# A Nanobody on a Peptidase S24/S26 Domain, Substitution by Substitution

The target is a Peptidase S24/S26A/S26B/S26C domain-containing protein, and the binder is a nanobody. Both are numbered sequentially along the chains shown.

Target sequence: MKLDNFTFSELVAARVAELGGKVSVIEKQHGLKPDAIRNVIRSPEGAGPTLTRAKEICEALELDFYIGAKRPPEPSMPRSSHEKVQLLSDFAFVERFDVSLSAGPGANGDNARKLSPVSFRRDWLSEKGLLPDKCVVCSVGGNSMEPLLFEGDLVLLDRRQADLRDGQIYGVVDIEGDTRIKRIELIENGLLLRSENPDCPTELRQGEDANRVRIIGSLAWSGHSHDARKQKPRPAKHSRPMFKHNWI

Starting nanobody: QVQLVESGGGLVQAGGSLRLSCAASGRISGNYEMGWFRQAQGKEREFVATILWGNGRKYYTNSVKGRFTISRDDATNTVYLQMNSLKPEDTAIYYCAATDIFSAGPPYGRFDGAYWGQGTQVTVSS

Predicted structure:
């Protein structure tokens, strides 16, 4: 099916009919301008909405919005080269850094911590409202964010969070150059870097030290790898050692 | 490899203004921090103002807040430093710098893996 303004108008009208609600209610509930959806329905032969408005309309109507390599028609498609192109178009790559390595100046300006990128499905990123070129993947170091995040976890940071929001979790580059994941609280003359682990102290950055903390982005997703071959059997349900930690 | 070309320095009386510019060769990655450092005679190089390219966040040393404004033009990969209400204490060589934020060392004070411009003299007379 050729996608143009006429076919987009038809898809939107059909989707509104499926949902069964009033267009004005859908527009208000999703923060669209008045008549944003209605104008698409009424004007199939016009210039159409901007890409941004088309995306917003699709999100409000729970439609996929896809821009990428041509997808094969279901069974008549030659499989070898077209399937390969379609698979690549379904994924976006996000830069990744391994911040657990001892950092040093890279030769010729390259960063020795840079790793192969991590791929994410474009539809998943779009569902989360994330842009792949505005994100970065880092690893978690240490135990300060336990039990939310464990050492070696991957975190996806959204760099578009230009304004720092009190109480949210961010990736930062701290005053000694370490990349850290912390909950940030704003105070009058600085930042508090809070740990999720109660054994890890809150750290204060004031004055010029606050000017040295770089906010990379907000935590959008994390991934934890499990290796059953390294897991130890847990003790019996009512068996406790004489000494143990009651937290983690 | 990034090359940095600076312009805009000069001599100005106290209370005056100058605007520095620095153009980078090629596209700046979102992981880069780009901006301005300065070194007064007999002193260590110090952070002035930078932009973190990926999110546009601006950072200033406290002595210039309210007087200096950093800005950028993404299309030309250029940063600008508008310096108002200049004081004799602002006299220094001003360096444009760009570095990957994940590089080793502190973001300020040391930029061992950074790209640096040649520097431009700013002199503020009484």
């Amino acid at each position: 099916m050729k996608l143009d303004n006429f076919t987009f108008s038809e898809l939107v009208a059909a989707r509104v009919a499926e949902l069964g609600g009033k267009v004005s209610v859908i527009e208000k509930q999703h923060g669209l301008k008045p008549d944003a959806i209605r104008n698409v329905i009424r004007s199939p032969e016009g210039a159409g909405p901007t890409l941004t408005r088309a995306k917003e309309i699709c999100e409000a109507l729970e439609l996929d919005f896809y821009i990428g390599a041509k997808r094969p028609p279901e069974p008549s498609m030659p499989r070898s080269s077209h399937e390969k192109v379609q698979l690549l178009s379904d994924f976006a790559f996000v830069e990744r850094f391994d911040v657990s390595l001892s950092a040093g100046p890279g030769a010729n300006g390259d960063n020795a911590r840079k790793l192969s990128p991590v791929s994410f499905r474009r539809d998943w990123l779009s569902e989360k409202g994330l842009l792949p070129d505005k994100c970065v993947v880092c690893s978690v170091g240490g135990n300060s964010m336990e039990p939310l995040l464990f050492e070696g976890d991957l975190v996806l940071l959204d760099r578009r969070q230009a304004d720092l929001r009190d109480g949210q979790i961010y990736g930062v580059v701290d005053i000694e150059g370490d990349t850290r994941i912390k909950r940030i609280e704003l105070i009058e003359n600085g930042l508090l870097l809070r740990s999720e682990n109660p054994d890890c102290p809150t750290e204060l950055r004031q004055g010029e030290d606050a000017n040295r903390v770089r906010i990379i982005g907000s935590l959008a997703w994390s991934g934890h790898s499990h290796d059953a071959r390294k897991q130890k059997p847990r003790p019996a349900k009512h068996s406790r050692p004489m000494f143990k930690h009651n937290w983690i | 490899q990034v090359q940095l070309v600076e312009s805009g320095g000069g001599l100005v009386q106290a209370g005056g203004s100058l605007r520095l510019s620095c153009a980078a060769s090629g596209r700046i990655s979102g992981n880069y921090e780009m901006g301005w450092f300065r070194q007064a005679q007999g002193k260590e190089r110090e952070f002035v103002a930078t932009i973190l390219w990926g999110n546009g966040r601006k950072y200033y040393t406290n002595s210039v807040k309210g007087r200096f404004t950093i800005s950028r033009d993404d299309a030309t990969n250029t940063v600008y430093l508008q310096m108002n209400s200049l004081k004799p204490e602002d006299t220094a060589i001003y360096y444009c710098a760009a570095t990957d934020i994940f590089s080793a060392g502190p973001p300020y004070g040391r930029f061992d893996g950074a790209y640096w411009g040649q520097g431009t003299q700013v002199t503020v007379s009484s």

Every structure and every binding effect described here is computed; none has been measured.

## P107G

P107 sits in CDR3 of the nanobody, where it makes only slight contact with the target's I175 and R214. The substitution swaps this rigid residue for glycine, the most flexible one. What is the expected affinity change for the P107G variant?

A large decrease. The model no longer places G107 reliably against the target, so there are no new contacts to read. One plausible reason is that glycine loosens the loop. The starting design remains the current lead.

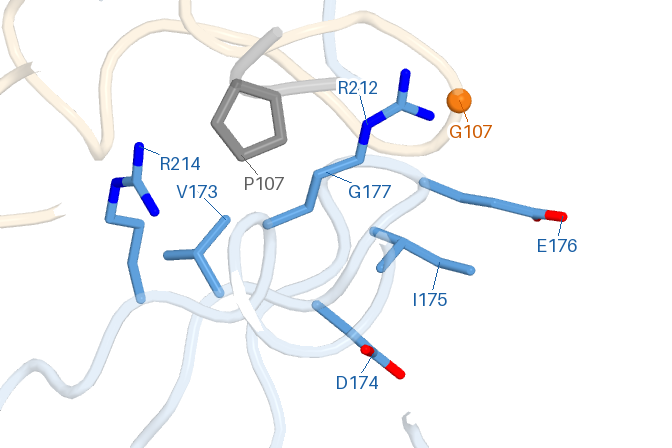
P107G in CDR3, with the old side chain in gray, the new one in orange and target residues including I175, R212 and R214 in blue. Throughout, dashed lines are the polar contacts of just the one model drawn; the description keeps to bonds found in a majority of the models.

## T50G

T50, in CDR2, hydrogen-bonds to the target's R214. Glycine has no side chain to do the same. Does T50G leave the target bound more firmly than the current lead does?

Yes, more firmly, by prediction. G50 itself has no lasting contact with the target. Elsewhere, the binder's F102 now rests against V173, while N31 loses its hydrogen bond to E95 and D100 loses its contacts with N111. That tally doesn't explain the gain. At most, it suggests that the T50 hydrogen bond was dispensable, since the binder's E33 still forms a salt bridge with R214. T50G is carried forward.

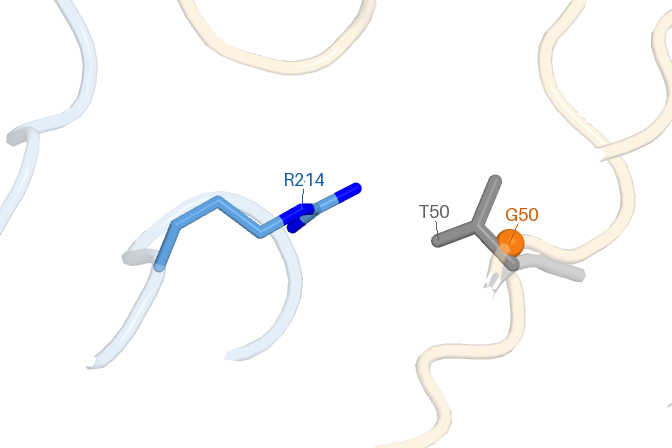
T50G in CDR2, beside the target's R214.

## N31V

N31, in CDR1, lies against the target's F97 and hydrogen-bonds to R159. Valine is similar in size but has no polar group on its side chain. True or false: compared with the current lead, N31V changes predicted binding very little.

False; binding is predicted to deteriorate. V31 reaches R159 only through its backbone, and the whole pose shifts. The binder's S29 and Y32 pick up contacts with E95, R159 and R214, but E33 loses its salt bridge with R214. The likely reason is that valine's side chain cannot replace asparagine's hydrogen bond. The lead stays as it was, with N31.

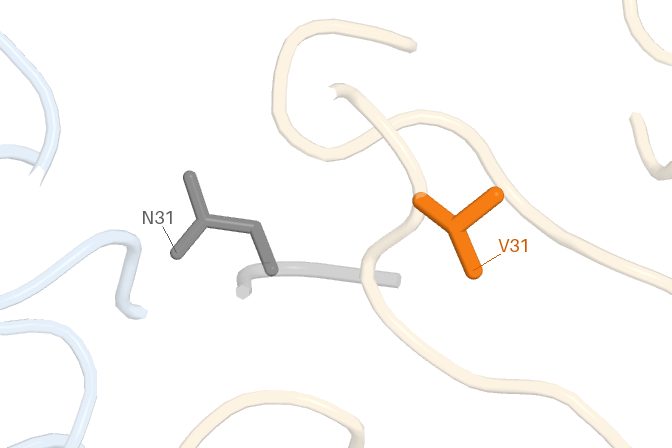
N31V in CDR1, with no target residue close enough to be drawn.

## P106Y

P106, in CDR3, nestles against the target's V173 and R212. Tyrosine brings a much larger, aromatic side chain. What change in affinity is expected for the P106Y variant?

A decrease. In the model, Y106 leaves V173 and R212 and lies against R214 instead. An aromatic ring beside an arginine is often favorable, so the contacts alone don't settle the matter; perhaps the extra bulk fits poorly here. P106 is kept.

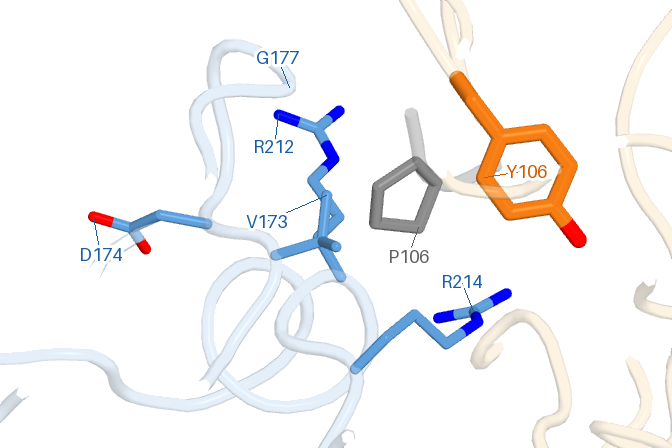
P106Y in CDR3, near the target's V173, R212 and R214.

## L52D

L52, in CDR2, has only a glancing contact with the target's I215. Aspartate replaces its greasy side chain with a negative charge. Is the L52D design predicted to hold the target more firmly than the current lead?

Yes, more firmly. D52 forms a salt bridge with the target's R159, and the pose shifts. N31 regains its hydrogen bond to E95 and touches V136, and the backbone of G54 bonds to K134. In exchange, N55 gives up its contacts with R159, I215 and I216. The likely reason is charge: a negative side chain suits a positive arginine. L52D joins T50G in the lead.

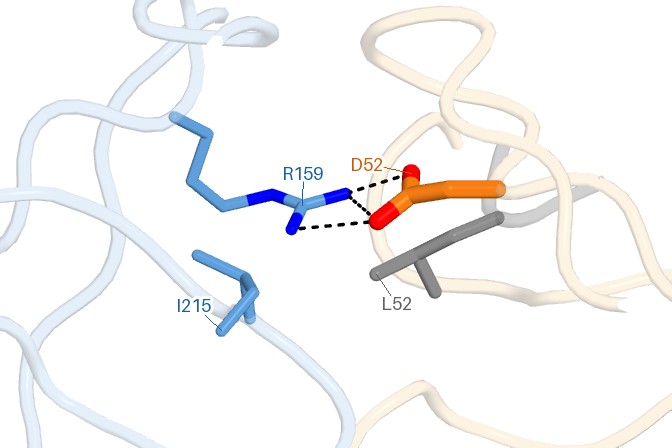
L52D in CDR2, near the target's R159 and I215.

## D52A

The same position now changes again. D52 holds its salt bridge with the target's R159, and alanine would remove the charge while leaving a small side chain. True or false: D52A makes very little difference to predicted binding.

False; binding is predicted to deteriorate, and by a wide margin. A52 finds no lasting partner, and the pose shifts. N31, Y32 and N55 make some new contacts, but hydrogen bonds from G54 to K134, N55 to R159 and R57 to Q161 disappear. This fits the inference that the negative charge at 52 matters. D52 stays.

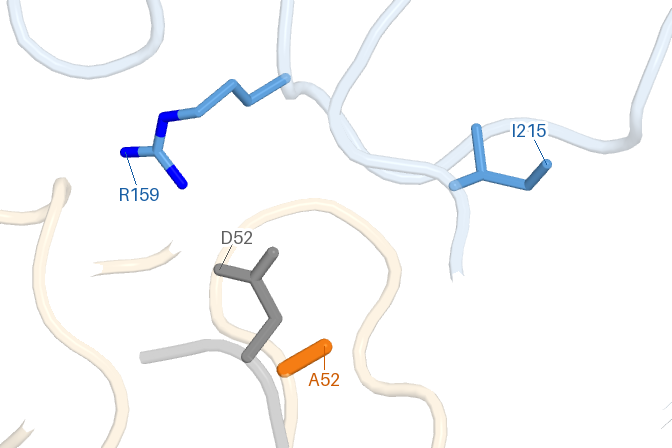
D52A in CDR2, near the target's R159 and I215.

## G54L

G54, also in CDR2, has no side chain and touches the target through a backbone hydrogen bond to K134. Leucine adds a bulky nonpolar group. What is the expected affinity change for the G54L variant?

An increase. L54 settles against the target's K134 and R159, and the pose shifts. N55 now touches R160, the backbone of Y60 bonds to N211, and A104 meets R214, while N31 and F102 lose contacts with V136. Leucine probably helps by covering the nonpolar parts of the long lysine and arginine side chains. The lead now carries T50G, L52D and G54L.

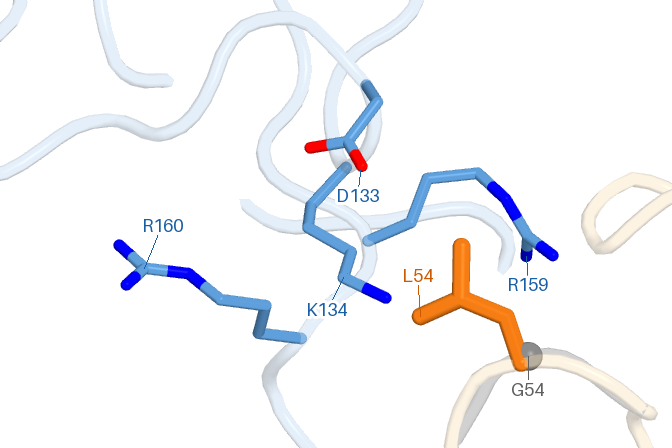
G54L in CDR2, near the target's K134, R159 and R160.

## A104L

A104, in CDR3, rests its small side chain against the target's R214. Leucine keeps the nonpolar character but adds size. Would A104L be predicted to bind more firmly than the current lead?

No, much less firmly. L104 still touches R214, and F102 and P106 gain contacts with V136 and E176. But hydrogen bonds from Y60 to N211, T61 to E208 and R110 to E176 are lost. Since the contact with R214 survives, the likely problem is leucine's extra bulk. A104 is retained.

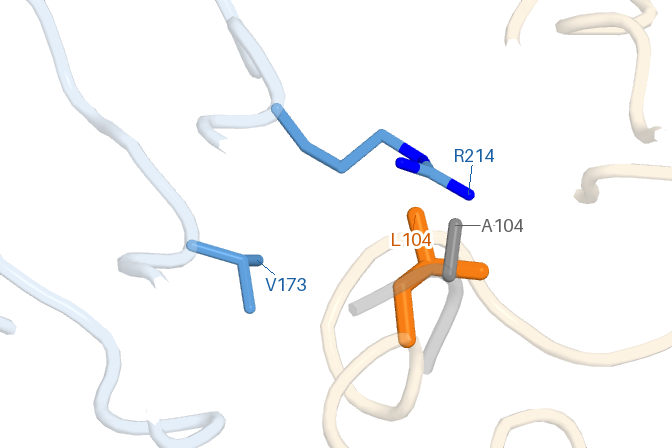
A104L in CDR3, near the target's V173 and R214.

## P107G, on the newer lead

The first substitution returns on a changed background. P107 now has no lasting contact with the target. True or false: P107G changes predicted binding very little here.

True. G107 brushes I175 and R212, and the pose shifts; A104 loses R214, and R110 loses its hydrogen bond to the backbone of E176. The same substitution looked costly on the starting design, so its effect depends on context. The contacts don't show which of the three carried substitutions makes the difference. With no clear gain, P107 stays.

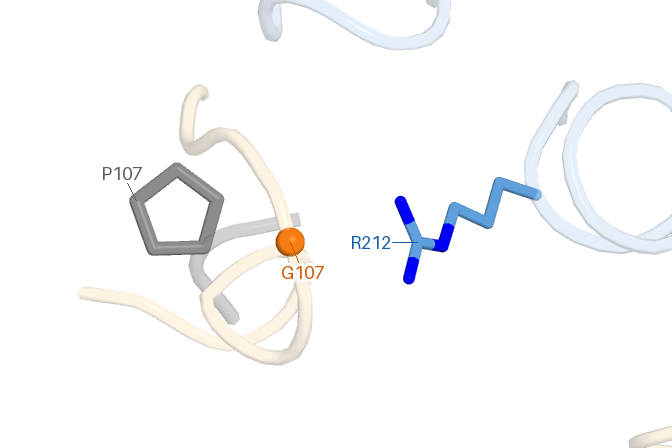
P107G in CDR3 on the newer lead, near the target's R212.

## R57H

R57, in CDR2, has a long reach: its side chain hydrogen-bonds to the backbone of the target's Q161 and A162 and lies along A162, L164 and I215. Histidine is shorter. What affinity change is expected for the R57H variant?

A decrease. H57 keeps the hydrogen bond to the backbone of A162 but loses the rest. The shorter side chain probably can't cover the same ground. R57 remains.

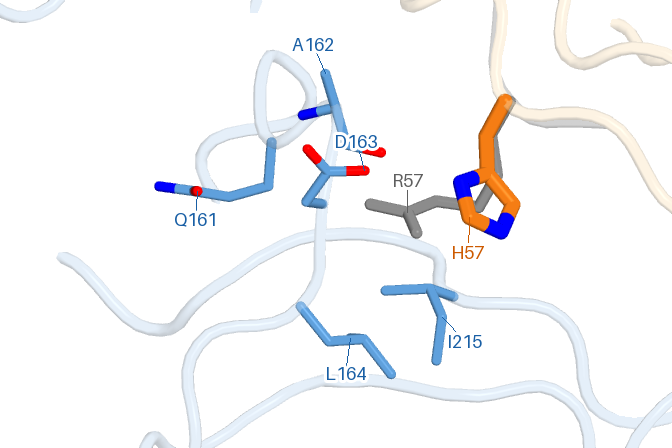
R57H in CDR2, near the target's Q161, A162, L164 and I215.

## L54R

L54 covers the target's K134 and R159. Arginine is also long, but positively charged. Is L54R predicted to grip the target more firmly than the current lead?

No, far less firmly. R54 does find partners, hydrogen-bonding to the backbone of R159, I215 and I216. Yet the pose shifts, D52 loses its salt bridge with R159, and N55 loses its contacts with R159 and R160. A likely reason is repulsion: this patch of the target is already rich in positive charge. L54 is kept.

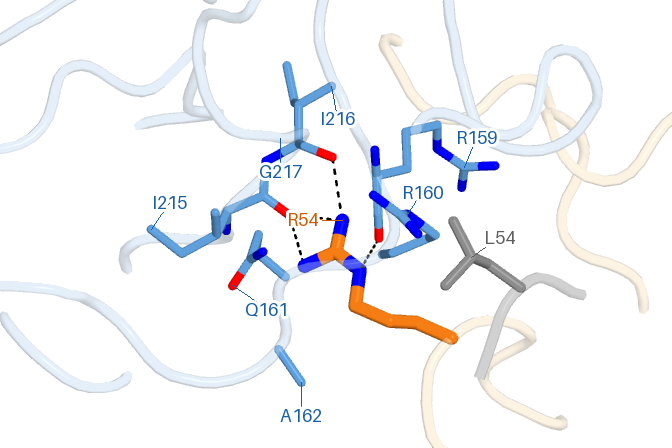
L54R in CDR2, near the target's R159, R160, I215 and I216.

## G30S

G30, in CDR1, hydrogen-bonds to the target's R159 through its backbone. Serine adds a small polar side chain. True or false: G30S leaves predicted binding nearly unchanged.

True. S30 makes the same backbone hydrogen bond, and its side chain adds no lasting contact, which probably explains the flat result. G30 stays.

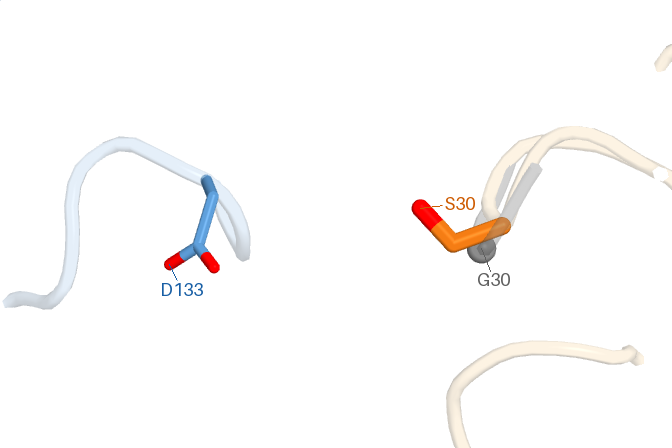
G30S in CDR1, near the target's D133.

## R57Y

Back at R57, with its hydrogen bonds to Q161 and A162 and its broad contact with A162, L164 and I215, tyrosine offers an aromatic ring in place of the charge. What is the predicted effect on affinity?

A decrease. Y57 touches only A162, and a new hydrogen bond from N62 to E208 doesn't make up for it. As with histidine, the likely cause is the loss of arginine's reach and hydrogen bonding. R57 is kept.

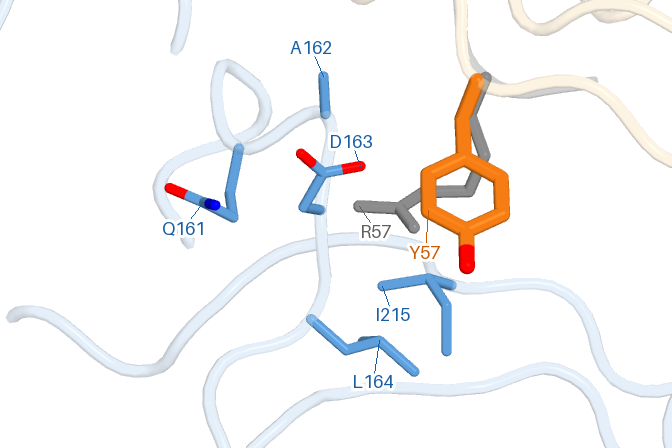
R57Y in CDR2, near the target's Q161, A162, L164 and I215.

## A104Q

A104 still sits against the target's R214. Glutamine is larger and polar. Would A104Q be expected to bind more firmly than the current lead?

No, less firmly. Q104 leaves R214 for faint contact with N108 and G177, and the pose shifts. D100 and Y108 gain contacts with N111 and R212, but R110 loses its hydrogen bond to E176. Size is again a plausible culprit, since leucine also failed here. A104 stays.

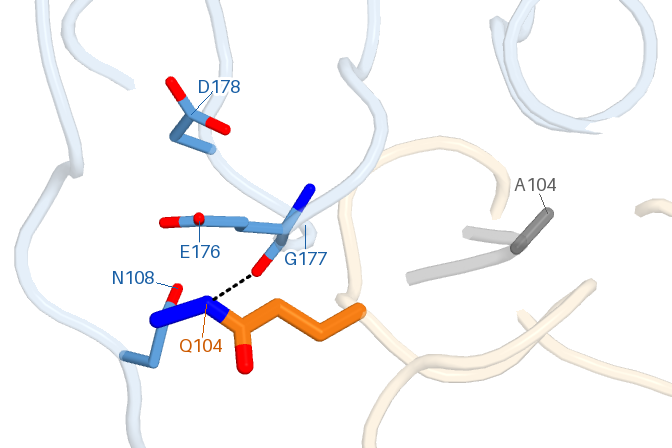
A104Q in CDR3, near the target's N108, E176 and G177.

## I101L

I101, in CDR3, lies against the target's R159. Leucine is the same size and just as nonpolar, only branched differently. True or false: I101L barely alters predicted binding.

True. L101 moves over to R214, and the pose shifts. D100 and F102 gain contacts with N111, R113 and V136, while F102 loses V99, A104 loses R214 and R110 loses E176. The close similarity of the two side chains probably accounts for the small effect. I101 is retained.

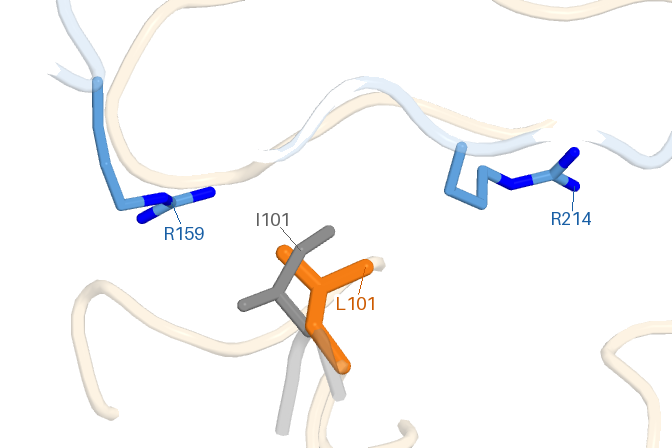
I101L in CDR3, near the target's R159 and R214.

## The design that leads

The best design overall carries T50G, L52D and G54L, and is predicted to bind far better than the starting nanobody.

Final nanobody: QVQLVESGGGLVQAGGSLRLSCAASGRISGNYEMGWFRQAQGKEREFVAGIDWLNGRKYYTNSVKGRFTISRDDATNTVYLQMNSLKPEDTAIYYCAATDIFSAGPPYGRFDGAYWGQGTQVTVSS

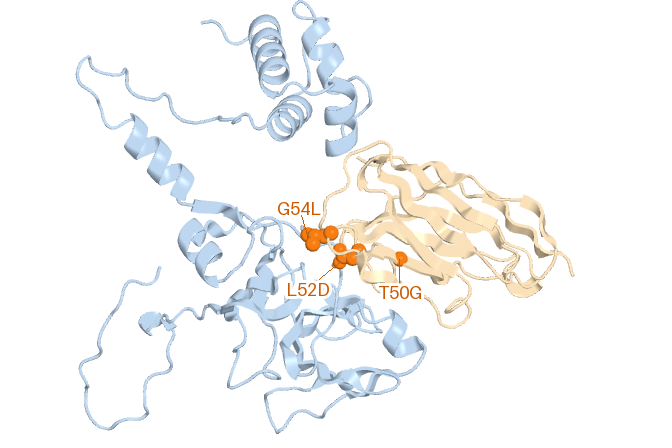
The whole complex, with the target in pale blue, the nanobody in pale orange and the substituted side chains as orange spheres.

## What this target wants from a binder

The predictions favor a binder that answers the target's positive charge. At position 52, aspartate pairs with R159, and both leucine and alanine do worse. Nearby, position 54 favors a nonpolar side chain that can cover K134 and R159: leucine beats glycine, while arginine is strongly disfavored.

Position 57 wants arginine's length and hydrogen bonding along Q161, A162, L164 and I215; histidine and tyrosine both fall short. Position 31 favors asparagine over valine, in keeping with its polar contact with R159.

In CDR3, the predictions favor keeping position 104 small and avoiding tyrosine at 106. Position 101 accepts either isoleucine or leucine, and position 30 either glycine or serine. Glycine at 50 is favored over threonine, though the contacts don't say why. Position 107 is the caution: the cost of glycine there depends on the rest of the design, so a substitution's effect is best judged on the background that will carry it.